This lesson follows a nanobody binder against D-ribose pyranase from Aeromonas salmonicida.

Target, D-ribose pyranase: MKRGVLLNAPLSALVAQMGHTDEITVCDAGLPIPAGPERIDLALMAGTPNLQTVLKALLTDLVVEKVIMASEIKLISPDTHQALLDQIETHSLEQGKPIAIEYCLHEEFKTRSRQSKAIVRSGEITPYANLILCAGVAF

Starting binder, a nanobody numbered sequentially along the chain: QVQLQESGGGLVQPGGSLRLSCAASGDISRLYTVGWYRQSPGKQRELVATIVGGDRINHVYSVKGRFTISRENAKNAWYLQMNSLKPEDTGVYYCHAETRLYDSSWGQGTQVTVSS

Structure prediction before any mutation:
């Protein structure tokens, strides 16, 4: 079997192909997914897997330099927002490099997600629980 | 397929009040989030206030205590009562509605100008 935390074949292939500044969107169950990006649908049922579980699996093998979220998350889903900030901070410390956090309107977030290499759909049902990971370099 | 129409904008002196109204028509049965955004000159559009799931009300910190969002379900309308207006509240105010699947609808915007 594959060693380590990330076992999912499509996600493992995605992470291995990420170059500097390539983007991955990790989204809730409701985010519209456009044509263009590879659609990786992990949603099993409402709430499962949640966004933080999917993010944990991706971050185990990915260097991230920037995260983009919709600014609406701050007011509408503040507990989820704080949990994601904590998870990003933990990864920043683990990878030994800072992660910039950027916000834009959800309308702009949807447009930006069209440029992602892949969009990974979770079972998350909390409003605005979506983020774009921008890949860094390990060196 | 949701149409939104704002009204109630205008020119007001500092400390004054305005009430913005948003009327919704069309396929409104699936709306989940309703609210107000504003765009000040030279800035990005920002969320001001929202009602989520029909009953959860949120206001951004800069307007808390001065602005109040409300909804009148019988008229398919929501309102922004703006009291103690300041020059920094000047901008175009947009009403917004959205389904749980993020199908968004926007009004055309109404100008609010706070100036002596």
């Amino acid at each position: 079997m594959k060693r380590g935390v990330l076992l999912n074949a499509p996600l493992s292939a995605l992470v291995a192909q990420m170059g500097h500044t390539d983007e991955i969107t990790v989204c809730d169950a409701g985010l519209p997914i456009p044509a263009g990006p590879e659609r990786i649908d992990l949603a099993l049922m409402a709430g499962t897997p949640n966004l933080q579980t999917v993010l944990k699996a991706l971050l185990t093998d990915l260097v991230v330099e920037k995260v983009i979220m919709a600014s609406e998350i701050k007011l509408i889903s503040p507990d989820t927002h704080q949990a994601l900030l904590d998870q990003i901070e933990t990864h920043s410390l683990e990878q030994g490099k800072p992660i910039a956090i950027e916000y834009c309107l959800h309308e702009e977030f949807k447009t930006r997600s069209r440029q992602s290499k892949a969009i990974v759909r979770s079972g998350e049902i909390t409003p605005y629980a979506n983020l774009i990971l921008c890949a860094g370099v390990a060196f | 397929q949701v149409q939104l129409q704002e009204s109630g904008g205008g020119l007001v002196q500092p400390g004054g009040s305005l009430r913005l109204s948003c009327a919704a028509s069309g396929d409104i049965s699936r709306l989940y989030t309703v609210g107000w955004y504003r765009q000040s000159p030279g800035k990005q559009r920002e969320l001001v206030a929202t009602i989520v799931g029909g009953d959860r009300i949120n206001h951004v910190y800069s307007v808390k205590g001065r602005f109040t969002i409300s909804r009148e379900n019988a008229k398919n309308a929501w309102y922004l009562q703006m009291n103690s207006l300041k020059p920094e509240d000047t901008g175009v105010y947009y009403c917004h509605a959205e389904t749980r699947l993020y199908d968004s609808s926007w009004g055309q915007g109404t100008q609010v100008t706070v100036s002596s």

Every structure and every binding outcome here is a computer prediction; none has been measured.

The first design carries two substitutions in the binder's CDR3 loop: tyrosine 102 to serine and serine 104 to tryptophan. In the starting design, Tyr102 hydrogen-bonds to the target's Asp28 and to the backbone of its Tyr128, and its ring packs against Asp28, Gly30, Leu31, Pro32, His106 and Tyr128. Its own backbone also hydrogen-bonds to Lys110. Ser104 hydrogen-bonds to the target's Glu107. Here is the call for the pair: predicted binding is down, and by a large margin. The baseline stays as it is. The model gives no reliable placement for either new side chain, so there are no new contacts to read. A likely reason is that serine has no ring to fill the space Tyr102 occupied, but the two substitutions came together and the blame can't be divided between them.

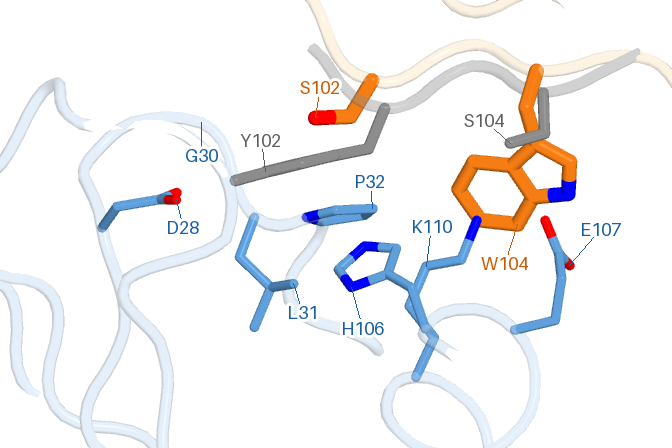
Tyrosine 102 to serine and serine 104 to tryptophan, with the variant laid onto the earlier design's pose: old side chains gray, new ones orange, and the target's residues, including Asp28, Pro32, His106 and Glu107, blue. In every panel, a dashed line is a polar contact in that particular model; the description keeps to bonds found in a majority of the models.

The next design changes valine 52 to isoleucine, in CDR2. Val52 packs against the target's Ile76, one nonpolar side chain against another. Entry note: the isoleucine 52 variant is predicted to bind the target less tightly than the baseline, which is kept. The new side chain's position is too uncertain to interpret. Since isoleucine is just as greasy as valine, its extra size is the more likely problem, perhaps because there is little spare room beside Ile76.

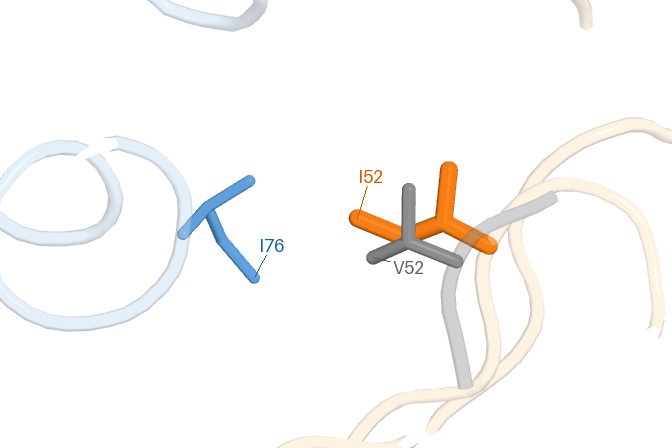
Valine 52 to isoleucine, beside the target's Ile76.

We return to CDR3 with tyrosine 102 to arginine, tried alone. The baseline is still the starting design, so Tyr102 has all the contacts listed earlier: hydrogen bonds to Asp28 and the backbone of Tyr128, a backbone hydrogen bond to Lys110, and broad packing from Gly30 to His106. The substitution severely compromises predicted affinity for the target, and the baseline does not change. No trustworthy contacts emerge for Arg102. Arginine could in principle pair with the acidic Asp28, but it is not aromatic, and that charge attraction apparently doesn't make up for the lost ring.

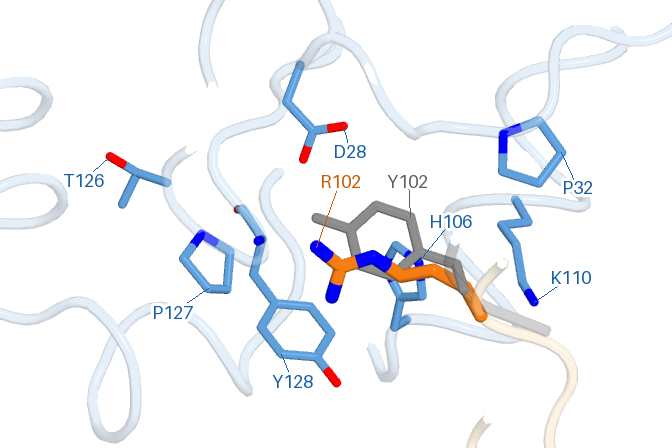
Tyrosine 102 to arginine, near the target's Asp28, Pro32, His106, Lys110 and Tyr128.

Now consider arginine 56 to leucine, in CDR2. Arg56 reaches the target through a hydrogen bond to the backbone of Ile76. Here the substitution lowers predicted binding, and the baseline is retained. Leu56 can't be placed with confidence. The probable reason is simple: leucine's side chain is purely hydrocarbon and cannot make that hydrogen bond.

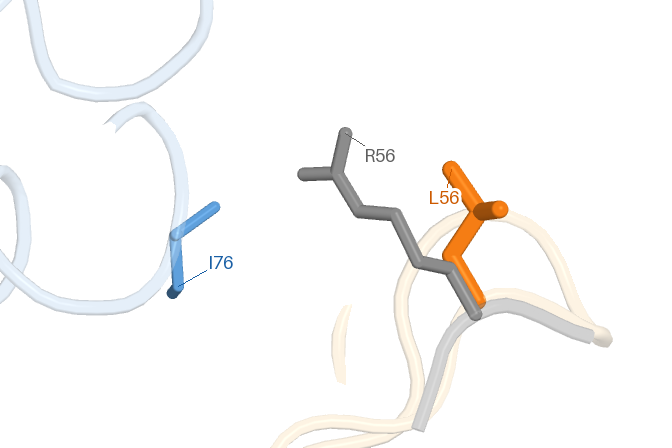
Arginine 56 to leucine, beside the target's Ile76.

Position 102 comes up again, this time as tyrosine 102 to glycine. The same hydrogen bonds and the same packing surface are at stake, and glycine brings no side chain at all. Here is the call: predicted binding is far down, and the baseline stands. The model doesn't settle on a dependable arrangement around Gly102. With no side chain, both the ring's packing and the hydrogen bonds made by the tyrosine side chain must go, which is probably reason enough.

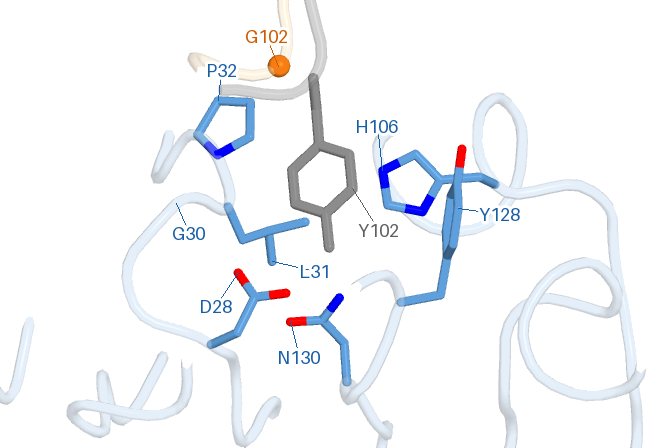
Tyrosine 102 to glycine, with the variant laid onto the earlier design's pose, near the target's Asp28, Leu31, His106, Tyr128 and Asn130.

Another CDR3 residue is next: glutamate 98 to arginine. Glu98 hydrogen-bonds to the target's Tyr128, the same residue whose backbone Tyr102 holds. Entry note: the arginine 98 variant is predicted to bind much less tightly than the baseline, which carries on unchanged. Where Arg98 would sit is unclear. The substitution swaps a negative side chain for a longer, positive one, so the likeliest explanation is that the hydrogen bond to Tyr128 isn't replaced.

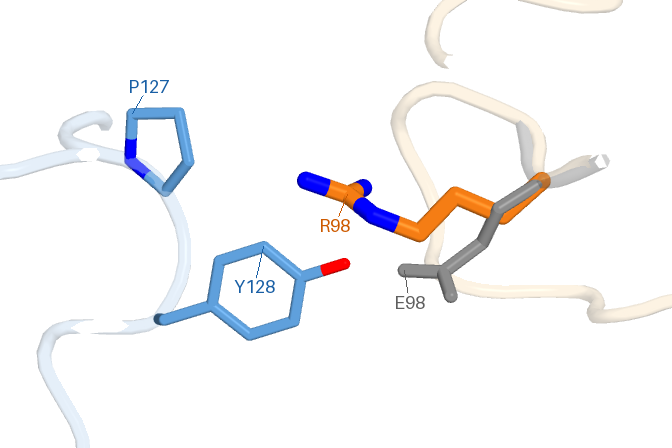
Glutamate 98 to arginine, with the variant laid onto the earlier design's pose, near the target's Pro127 and Tyr128.

The next design moves to CDR1, with threonine 33 to valine. Thr33 makes no steady contact with the target. The substitution boosts predicted affinity, and this design becomes the new baseline. Val33 itself only grazes the target's Ile76. Elsewhere, the binder's Tyr32 now packs against Pro127, while Tyr102 loses its backbone hydrogen bond to Lys110 and Trp106 no longer packs on Glu107. The contacts are mixed, so the reason is tentative: valine is about the size of threonine but fully nonpolar, which may suit a spot close to an isoleucine.

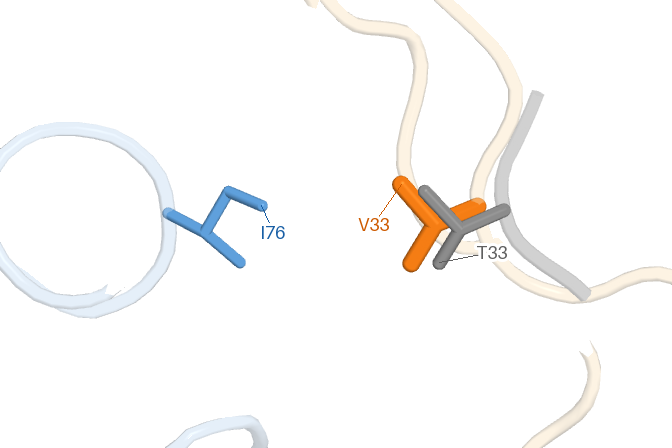
Threonine 33 to valine, beside the target's Ile76.

With Val33 in place, the following design makes two neighboring CDR1 substitutions: tyrosine 32 to valine and valine 33 to proline. Tyr32 packs on the target's Pro127, and Val33 lightly touches Ile76. Here the pair lowers predicted binding sharply, so the baseline keeps both Tyr32 and Val33. Neither replacement has a position worth reading. Valine lacks the aromatic ring that met Pro127, and proline stiffens the backbone; either could be responsible, and this design can't separate them.

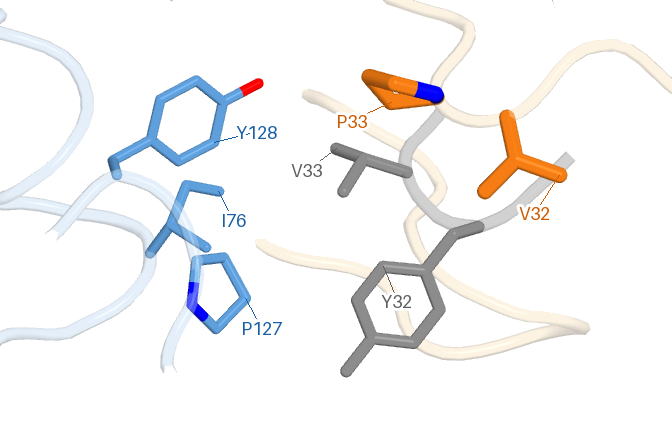
Tyrosine 32 to valine and valine 33 to proline, near the target's Ile76, Pro127 and Tyr128.

Another pair follows: valine 33 to tyrosine in CDR1 and histidine 59 to alanine in CDR2. Both old residues are light contacts, Val33 with the target's Ile76 and His59 with its Leu75. Here is the call: predicted binding is far down, and the baseline is unchanged. The new contacts cannot be read with confidence. Tyrosine is much larger than valine and may crowd the area around Ile76, though the loss of His59 could also contribute.

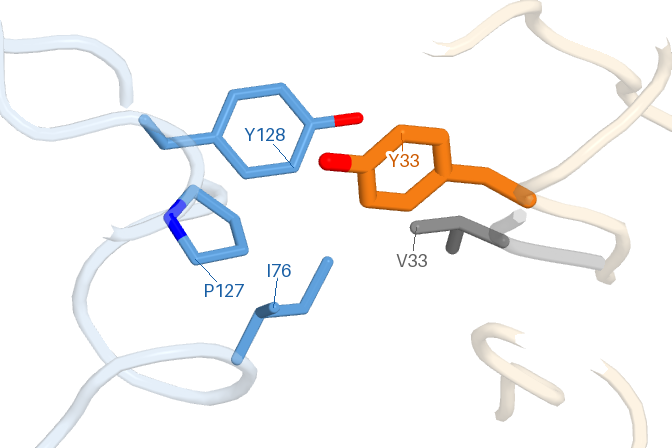
Valine 33 to tyrosine, near the target's Ile76, Pro127 and Tyr128.

Tyrosine 102 to arginine now gets a second hearing, on the baseline that carries Val33. In this setting Tyr102 hydrogen-bonds to Asn130 as well as Asp28 and the backbone of Tyr128, and it keeps its wide packing surface. Entry note: the arginine 102 variant is again predicted to bind the target much less tightly than the baseline, which remains. Once more, Arg102 has no dependable placement. The earlier inference still fits: a flexible, charged chain is a poor stand-in for an aromatic ring here.

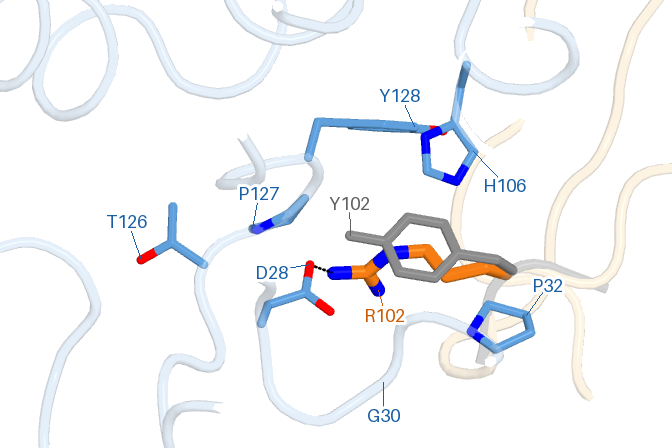
Tyrosine 102 to arginine on the updated baseline, near the target's Asp28, Pro32, His106, Pro127 and Tyr128.

Serine 104 to aspartate tests the other end of that CDR3 stretch, now on its own. Ser104 hydrogen-bonds to the target's Glu107. The substitution strongly compromises predicted affinity, and serine stays in the baseline. Asp104 can't be located reliably. Aspartate and glutamate both normally carry negative charge, so repulsion is the natural suspect.

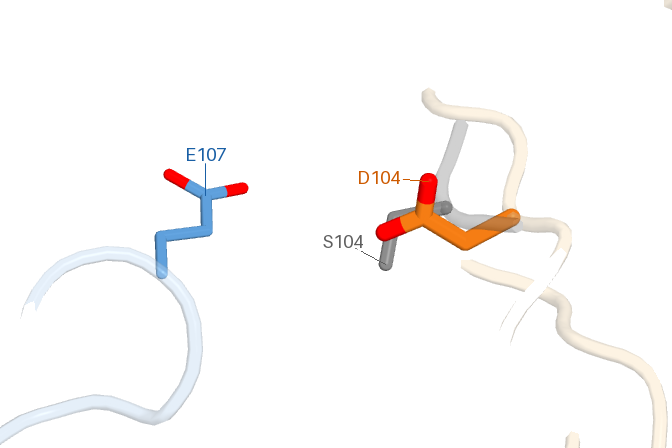
Serine 104 to aspartate, beside the target's Glu107.

Leucine 101 to valine is a small trim in CDR3, right beside Tyr102. Leu101 makes only slight contact with the target's Gly30 and Pro32. Here the substitution raises predicted binding, and the valine version becomes the baseline. Val101 touches the same two residues just as lightly. The visible difference is next door, where Tyr102 regains its backbone hydrogen bond to Lys110. The smaller side chain may let the loop settle better, but the contacts only hint at this.

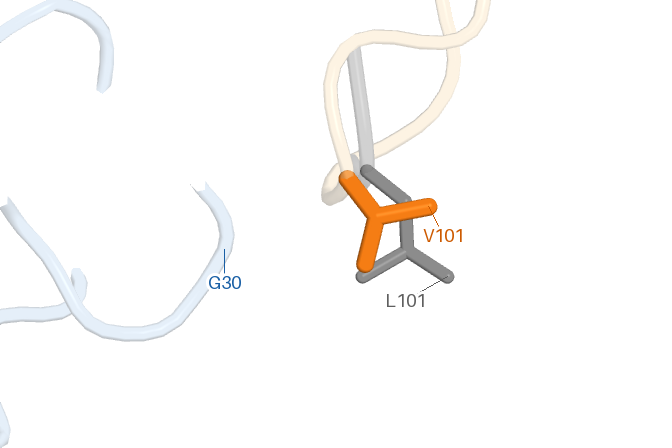
Leucine 101 to valine, beside the target's Gly30.

The next design pairs valine 34 to threonine in CDR1 with asparagine 58 to leucine in CDR2. Val34 has no steady contact with the target, while Asn58 packs on Leu75. Here is the call: predicted binding is up, and both substitutions are carried into the new baseline. Thr34 still makes no steady contact. Leu58 packs on both Leu75 and Ile76; the binder's Tyr37 gains packing on the target's Leu105, and its Leu47 gives up packing on Glu72. A nonpolar side chain facing leucine and isoleucine makes good chemical sense, but the design doesn't isolate leucine 58 from threonine 34.

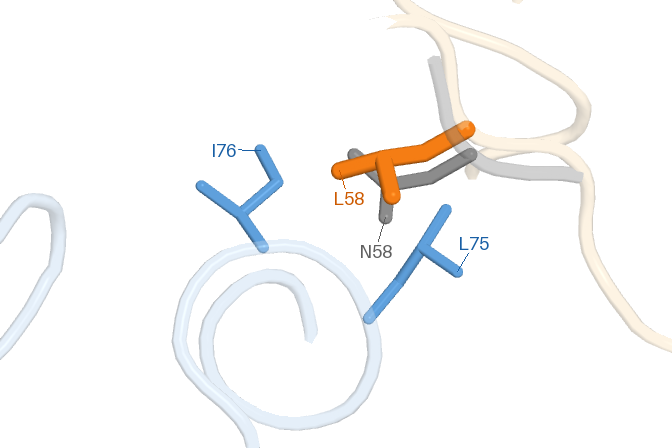
Asparagine 58 to leucine, beside the target's Leu75 and Ile76.

Tyrosine 102 to phenylalanine is the most delicate change at this position: the ring stays and only the hydroxyl goes. Tyr102 now has its fullest set of contacts, with hydrogen bonds to Asp28, Asn130 and the backbone of Tyr128, its backbone bond to Lys110, and its usual packing. Entry note: the phenylalanine 102 variant is predicted to bind far less tightly than the baseline, which holds. The model offers no firm pose for Phe102. Phenylalanine can't make the hydroxyl's hydrogen bonds, which suggests that the ring alone isn't enough.

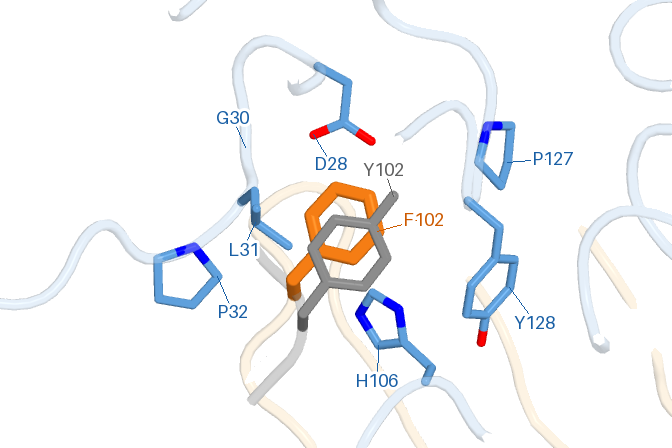
Tyrosine 102 to phenylalanine, near the target's Asp28, Leu31, His106, Pro127 and Tyr128.

Back in CDR2, leucine 58 to phenylalanine asks whether a larger nonpolar group can do the same job. Leu58 packs on the target's Leu75 and Ile76. The substitution severely compromises predicted affinity, so leucine stays. Phe58 packs on the same two residues, yet the binder's Leu47 loses its packing on Ile76. The bulkier ring may be displacing its neighbor, though that one lost contact seems small for so large a drop.

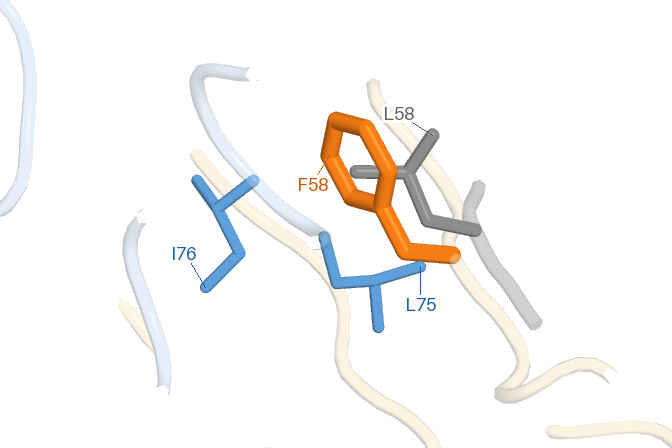
Leucine 58 to phenylalanine, beside the target's Leu75 and Ile76.

Threonine 50 to alanine trims another CDR2 side chain, one that packs on Ile76. Here the substitution keeps predicted binding about steady, and the baseline retains threonine. Ala50 barely reaches Ile76, but the binder's Leu47 now packs on Glu72 and its Val60 on Leu75. Those gains may offset what the smaller side chain gives up.

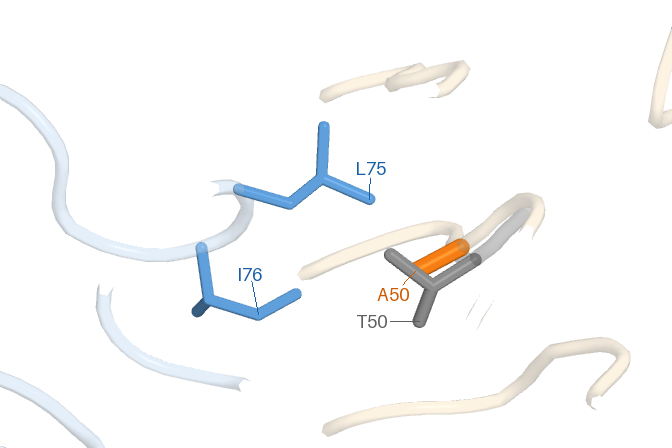
Threonine 50 to alanine, beside the target's Leu75 and Ile76.

The best design overall is therefore the baseline that combines valine 33, threonine 34, leucine 58 and valine 101. It is predicted to bind far better than the starting design, with moderate confidence in its modelled interface.

Best design: QVQLQESGGGLVQPGGSLRLSCAASGDISRLYVTGWYRQSPGKQRELVATIVGGDRILHVYSVKGRFTISRENAKNAWYLQMNSLKPEDTGVYYCHAETRVYDSSWGQGTQVTVSS

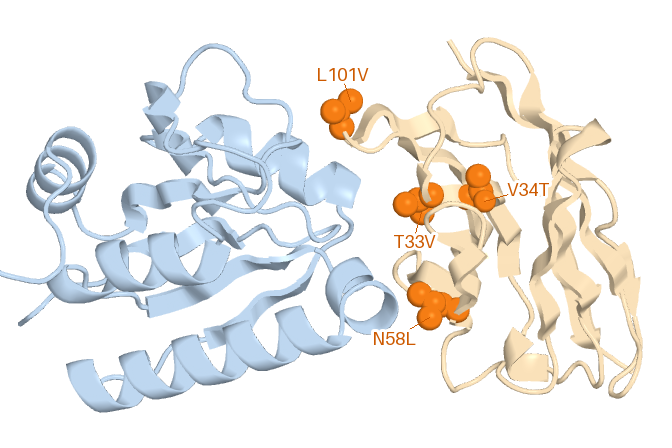
The whole final complex, with the target pale blue, the binder pale orange, and the side chains that differ from the start shown as orange spheres.

What does this target want from a binder? Above all, the predictions favor tyrosine at position 102. Serine (paired with another change), arginine, glycine and phenylalanine all fare far worse there, which fits a need for both the aromatic ring and the hydroxyl among Asp28, Pro32, His106, Tyr128 and Asn130. Nearby, they favor keeping Glu98, which hydrogen-bonds to Tyr128, and a small, uncharged serine at 104 facing Glu107. A second acid there is best avoided.

Around the target's Leu75 and Ile76, the predictions favor nonpolar side chains of modest size: valine at 52 rather than isoleucine, and leucine at 58 rather than phenylalanine. Leucine's advantage over asparagine at 58 is less certain, because it arrived with threonine 34. Valine suits position 33, while proline and tyrosine did poorly there, each alongside another change. Arg56 is worth keeping for its hydrogen bond to the backbone of Ile76, whereas position 50 tolerates trimming. The broader lesson is to match size as well as polarity: a greasy patch doesn't automatically reward a bigger greasy side chain.